# A helical minibinder against a helix-turn-helix domain

The starting design is a 72-residue minibinder that lays two helices against a helix-turn-helix conjugative transposon-like domain-containing protein from Bacilli.

Target: MKKTKRYIPSIPVETIKAASSGDSIAMTIVLSKYQNYISRVAMKSVYEEEKGMVMYMDEYMRRQLETKLIEKILEFDTTR

Starting design: SEEAKEHLRYAEAIKEVFKEVIEKLKPKILEEAAEMGGEAGEEFIRLRVGNLEEVLAVLEEEVAEWRRRAAQ

Backbone model:
């Protein structure tokens, strides 16, 4: 009997393969796993006089990182 | 297992994308910190670089876990 009920999140291999084949729903699922890390990388810290460090979202950086991830995931389909 | 090897390739590829972006960010952060100078610059580095290193550490741990499973 196969037990896969662990609370450590992972993406099923078939979802990864579907995303690599261009399935937009599967791609959204894959990207959603990494949204927290994407946001942390794209967050800018700016020092402001009386407030100290203030956080802003760098939307340009966020989109660049998302695009790079999408491109990399699509490469998996071509390594057959 | 075969599934673990596929997960490993995926995790490595994802980590490499984040690593490439983070490596580009670090020198810009250091330049910005140098312009601030003093304790403000040191705090800026600690917060910003520390956050990026933590992201890489999580991704490296995921790769290491799949590497262990793929070796069994």
């Amino acid at each position: 009997m196969k037990k896969t009920k662990r609370y450590i999140p992972s993406i099923p291999v078939e979802t990864i393969k579907a995303a690599s084949s261009g399935d937009s729903i599967a791609m959204t699922i894959v990207l959603s796993k990494y949204q927290n890390y994407i946001s942390r990388v794209a967050m800018k810290s700016v020092y402001e006089e009386e407030k100290g460090m203030v956080m802003y979202m760098d939307e340009y950086m966020r989109r660049q990182l998302e695009t790079k991830l999408i491109e990399k995931i699509l490469e998996f389909d071509t390594t057959r | 297992s075969e599934e673990a090897k596929e997960h490993l390739r995926y995790a490595e590829a994802i980590k490499e994308v984040f690593k490439e972006v983070i490596e580009k960010l670090k020198p810009k952060i250091l330049e910005e910190a140098a312009e601030m100078g003093g304790e403000a610059g040191e705090e800026f580095i600690r917060l910003r670089v520390g956050n990026l290193e933590e992201v890489l550490a999580v991704l490296e741990e995921e790769v290491a876990e799949w590497r262990r499973r793929a070796a069994q």

The binder's first helix sets Y10, I14, V17, F18 and V21 into a largely nonpolar target surface that includes I16, Y34, L65, L69 and F76. Its second helix runs past target Y37, R40 and V41 and meets a strand around S45.

All structures and changes in binding described here are computational predictions, unconfirmed by experiment. Each design is made from the template, the best design so far, and replacements carry forward only when they improve on it.

## The ends of the interface

The first design makes the replacement E6F, where the glutamate touches only target V13. Predicted affinity rises, and this becomes the template. The ring reaches target V13, I16, K17, F76 and T78, probably covering nonpolar surface that a carboxylate suits poorly. Nearby, binder R9 trades its hydrogen bond to target T79 for bonds to the backbone of D77 and R80.

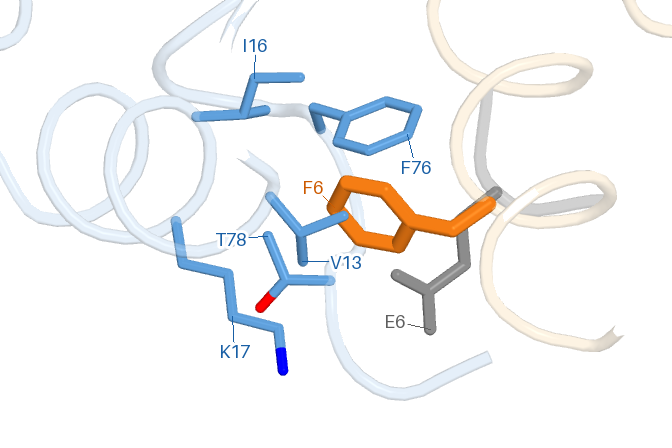
E6F beside V13, I16, K17, F76 and T78, with the old side chain gray, the new one orange and target residues blue. The close-ups each come from a single predicted structure, whose polar contacts are dashed; the description keeps to bonds found in a majority of the models.

On the second helix, R48Q replaces an arginine that hydrogen-bonds to the target backbone at V41 and M43. Predicted affinity holds steady. Glutamine bonds to the backbone of target S45 instead, perhaps an even exchange.

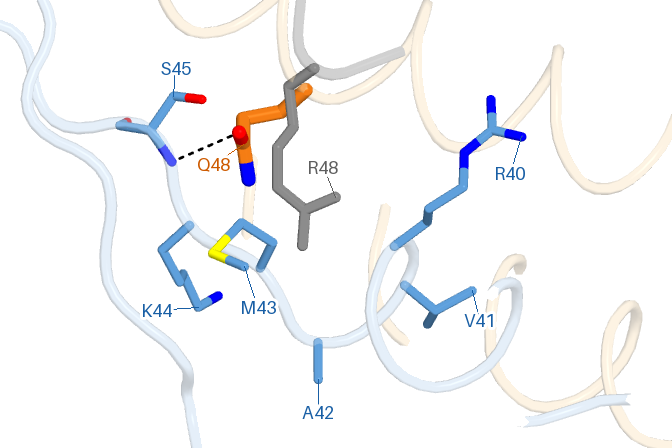
R48Q along target residues R40 to S45.

H7W and N51W come together; the histidine rests on target V13, and the asparagine hydrogen-bonds to R40. The pair is predicted to be harmless. W7 touches target V13 and I16, while W51 lies on M43 and M55. The added packing may just offset the lost bonds to R40.

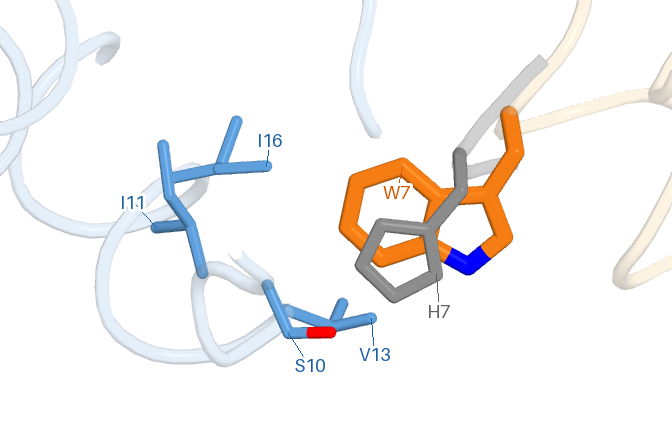
H7W near target S10, I11, V13 and I16.

F44Q removes a ring from target S45 and M53, while the accompanying R68D alters a residue with no lasting target contact. The modelled interface is neither better nor worse. Q44 only grazes the ring's former partners and D68 stays free, suggesting that the ring contributes little.

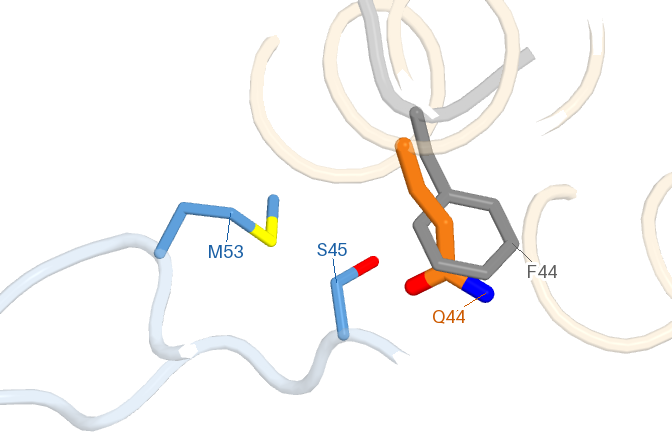
F44Q beside target S45 and M53.

## The central helical face

The next design combines L52V, at a leucine touching target V41, with E65R, at a glutamate against target I8. It is computed to be neutral. The shorter valine scarcely reaches V41 and the arginine meets target Y7, so neither original contact appears decisive.

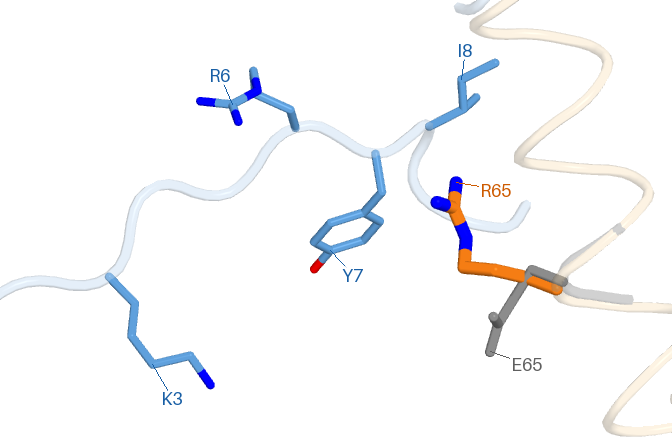
E65R near target K3, R6, Y7 and I8.

L25A shortens a leucine that brushes target V41 and M61, while V55I enlarges a valine lying on Y37 and R40. Predicted binding stays about the same. A25 skims M61 and I55 adds contact with V41; a small loss and gain could be cancelling.

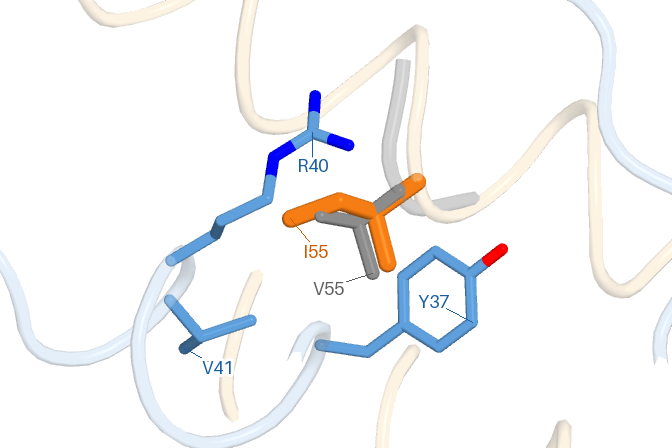
V55I against target Y37, R40 and V41.

F18M replaces a ring nested among target Y34, Y37, I38, V41, L65 and L69. This design is predicted to bind more weakly. Methionine keeps Y37, L65 and L69 but loses the rest, probably because a slender, flexible chain cannot fill a broad pocket.

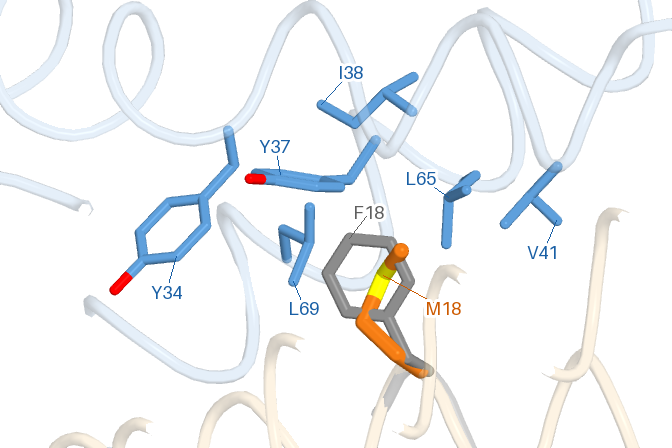
F18M among target Y34, Y37, I38, V41, L65 and L69.

F18Y adds a hydroxyl to the same enclosed ring. Predicted affinity falls sharply. Tyrosine retains most of the packing and hydrogen-bonds to the backbone of target Y34, but binder I14 loses target I73 and binder L59 loses Y34. The new bond likely fails to repay the cost of crowding a polar group into a nonpolar pocket.

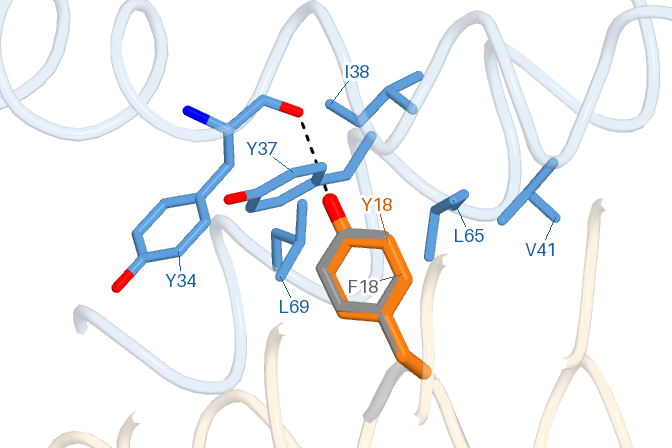
F18Y among target Y34, Y37, I38, V41, L65 and L69.

## Along the first helix

Y10V removes an aromatic side chain from target I16, V30 and F76. The change is predicted to be harmless. Valine loses V30 but holds the others, hinting that tyrosine gains little overall from its larger size.

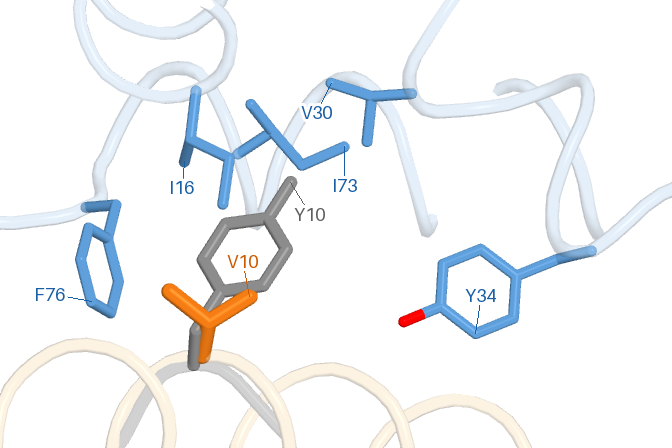
Y10V near target I16, V30 and F76.

E3K reverses the charge of a residue resting on target V13. Computed affinity is essentially unchanged. Lysine makes only glancing contact with V13, and this peripheral position seems to matter little.

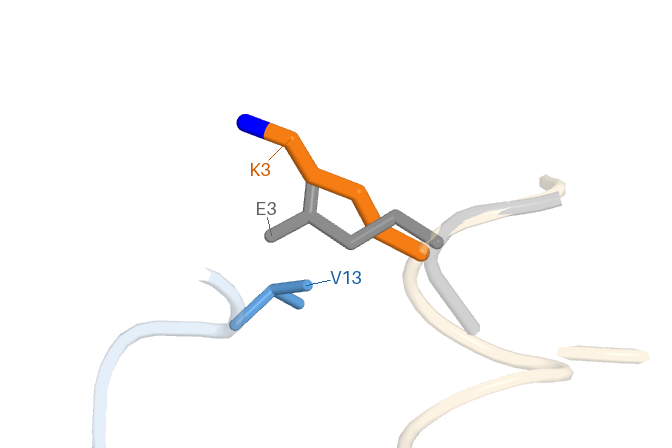
E3K beside target V13.

H7W returns, now with V21W; the histidine touches target V13, and the valine sits against L65 and K68. The modelled interface deteriorates. W7 spreads over target I11, V13 and I16, and W21 adds M61 and Q64, while binder E3, F6 and Y10 lose some contact. Because H7W was tolerated in its earlier pairing, bulk at position 21 is the likelier cause, though neither replacement is tested alone.

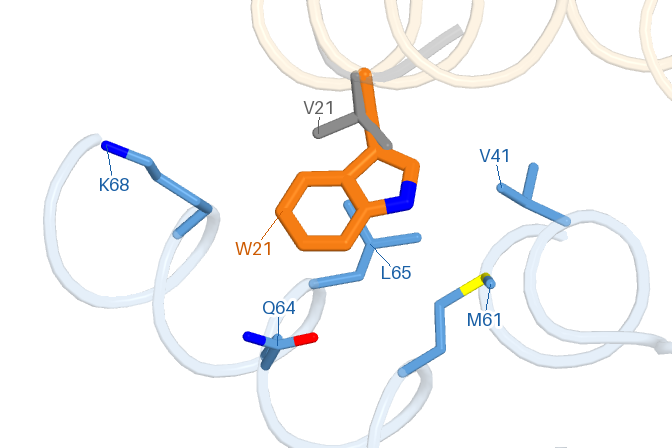
V21W near target M61, Q64, L65 and K68.

I14V trims a side chain that meets target Y34, L69 and I73. Predicted affinity barely moves. Valine gives up I73, but the remaining contacts apparently suffice.

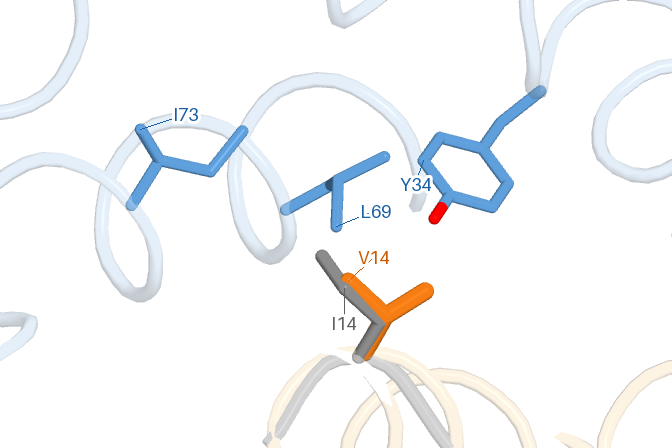
I14V beside target Y34, L69 and I73.

Y10F takes the hydroxyl off the ring lying against target I16, V30 and F76. The replacement is computed to be favorable and joins E6F in the template. Phenylalanine keeps those partners and adds I73. Taken with the valine result, this suggests a site that rewards a large side chain provided it is wholly nonpolar.

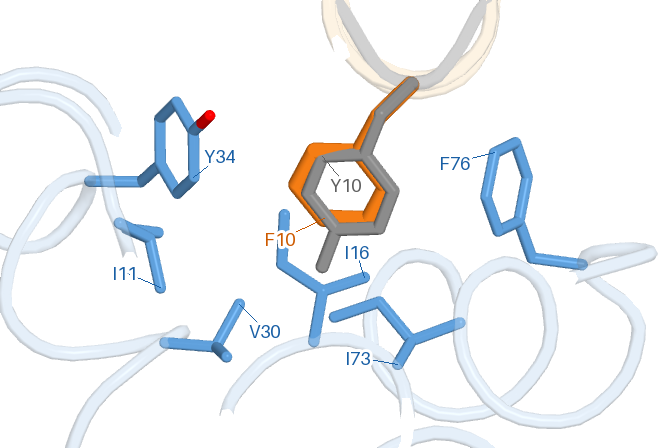
Y10F among target I16, V30, Y34, I73 and F76.

## The target's strands and the adjoining helix

M36L alters a methionine that has no persistent target contact in this template. The effect on predicted binding is negligible. Leucine reaches target Y47, but this contact at the rim may bury too little to matter.

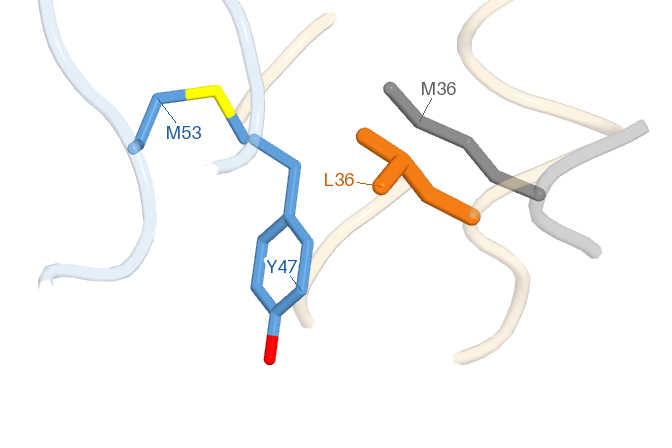
M36L near target Y47 and M53.

V55R puts a charge where valine lies on target Y37, R40 and V41. It is predicted to be harmful. The arginine loses Y37 and sits close to the similarly charged R40, which no longer hydrogen-bonds to binder N51 or forms a salt bridge with binder E54. Repulsion is a plausible cause, since uncharged isoleucine was tolerated here in a paired design.

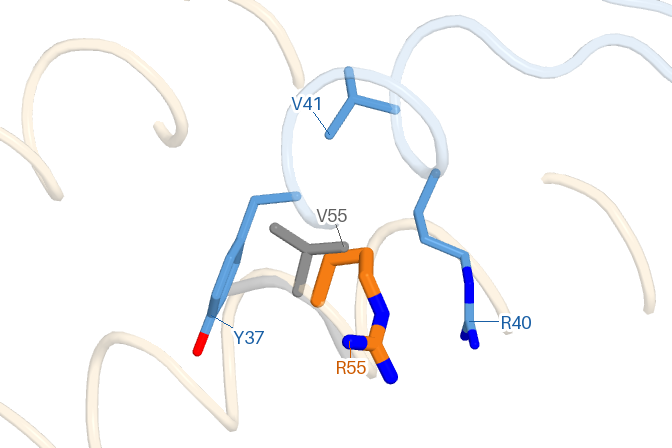
V55R against target Y37, R40 and V41.

F44K and R48D are made together, where the phenylalanine only skims target S45 and the arginine bonds to the backbone of V41 and M43. The design is predicted to bind more tightly, and both replacements enter the template. Binder K44 hydrogen-bonds to the backbone of target S45 and rests on M53. D48 bonds to both backbone and side chain of S45 and touches the target's own K44. These polar groups seem to suit the exposed strand, although neither replacement can be credited separately.

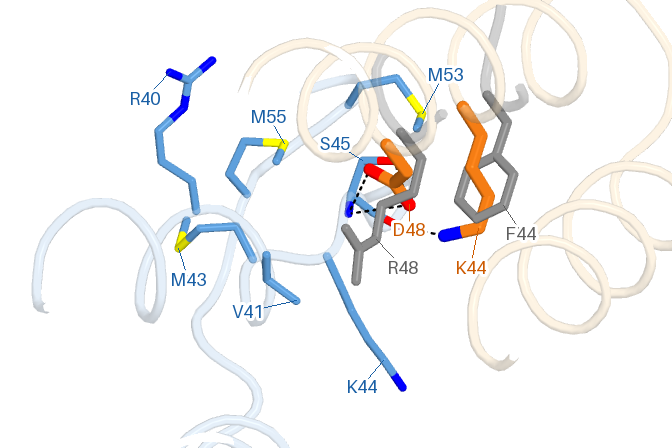
F44K and R48D beside target M43, K44, S45, M53 and M55.

M36L is tried on this new template, where the methionine does touch target Y47. The computed effect is neutral. Leucine keeps that contact, so the two side chains appear interchangeable.

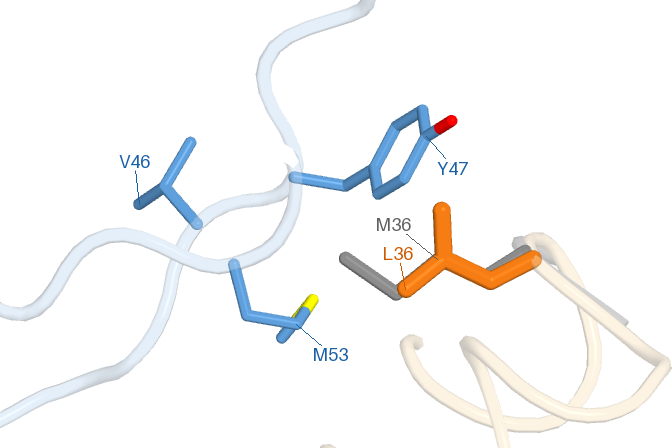
M36L near target V46, Y47 and M53.

## The interface as a whole

The best design carries E6F, Y10F, F44K and R48D. It is predicted to bind far more tightly than the start, and its interface is modelled with confidence.

Best design: SEEAKFHLRFAEAIKEVFKEVIEKLKPKILEEAAEMGGEAGEEKIRLDVGNLEEVLAVLEEEVAEWRRRAAQ

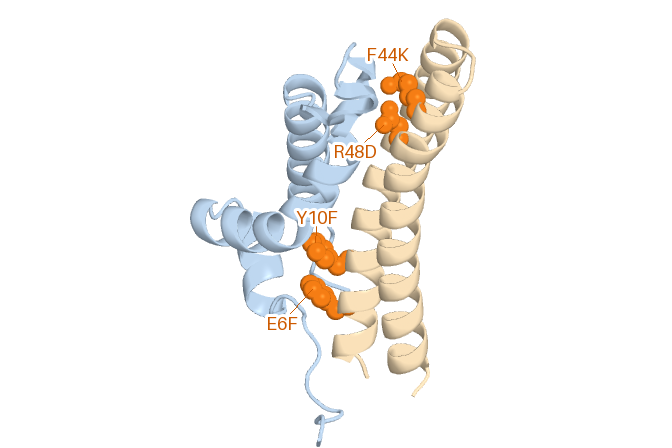
The whole complex, with the target pale blue, the binder pale orange and the side chains that differ from the start as orange spheres.

The predictions favor a binder whose first helix presents a nonpolar ridge, with phenylalanine at position 18 in the pocket between target Y34, Y37 and L65, and at positions 6 and 10 around target I16 and F76. Modest aliphatic side chains suit binder positions 14, 21 and 55. On the second helix, lysine at 44 together with aspartate at 48 is favored, providing hydrogen bonds to target S45. Peripheral binder positions 3 and 36 accept the alternatives tried.

The predictions disfavor a thinner side chain at binder position 18 and, above all, a hydroxyl on that ring. They also argue against positive charge at position 55, beside target R40, and less certainly against a bulky ring at position 21.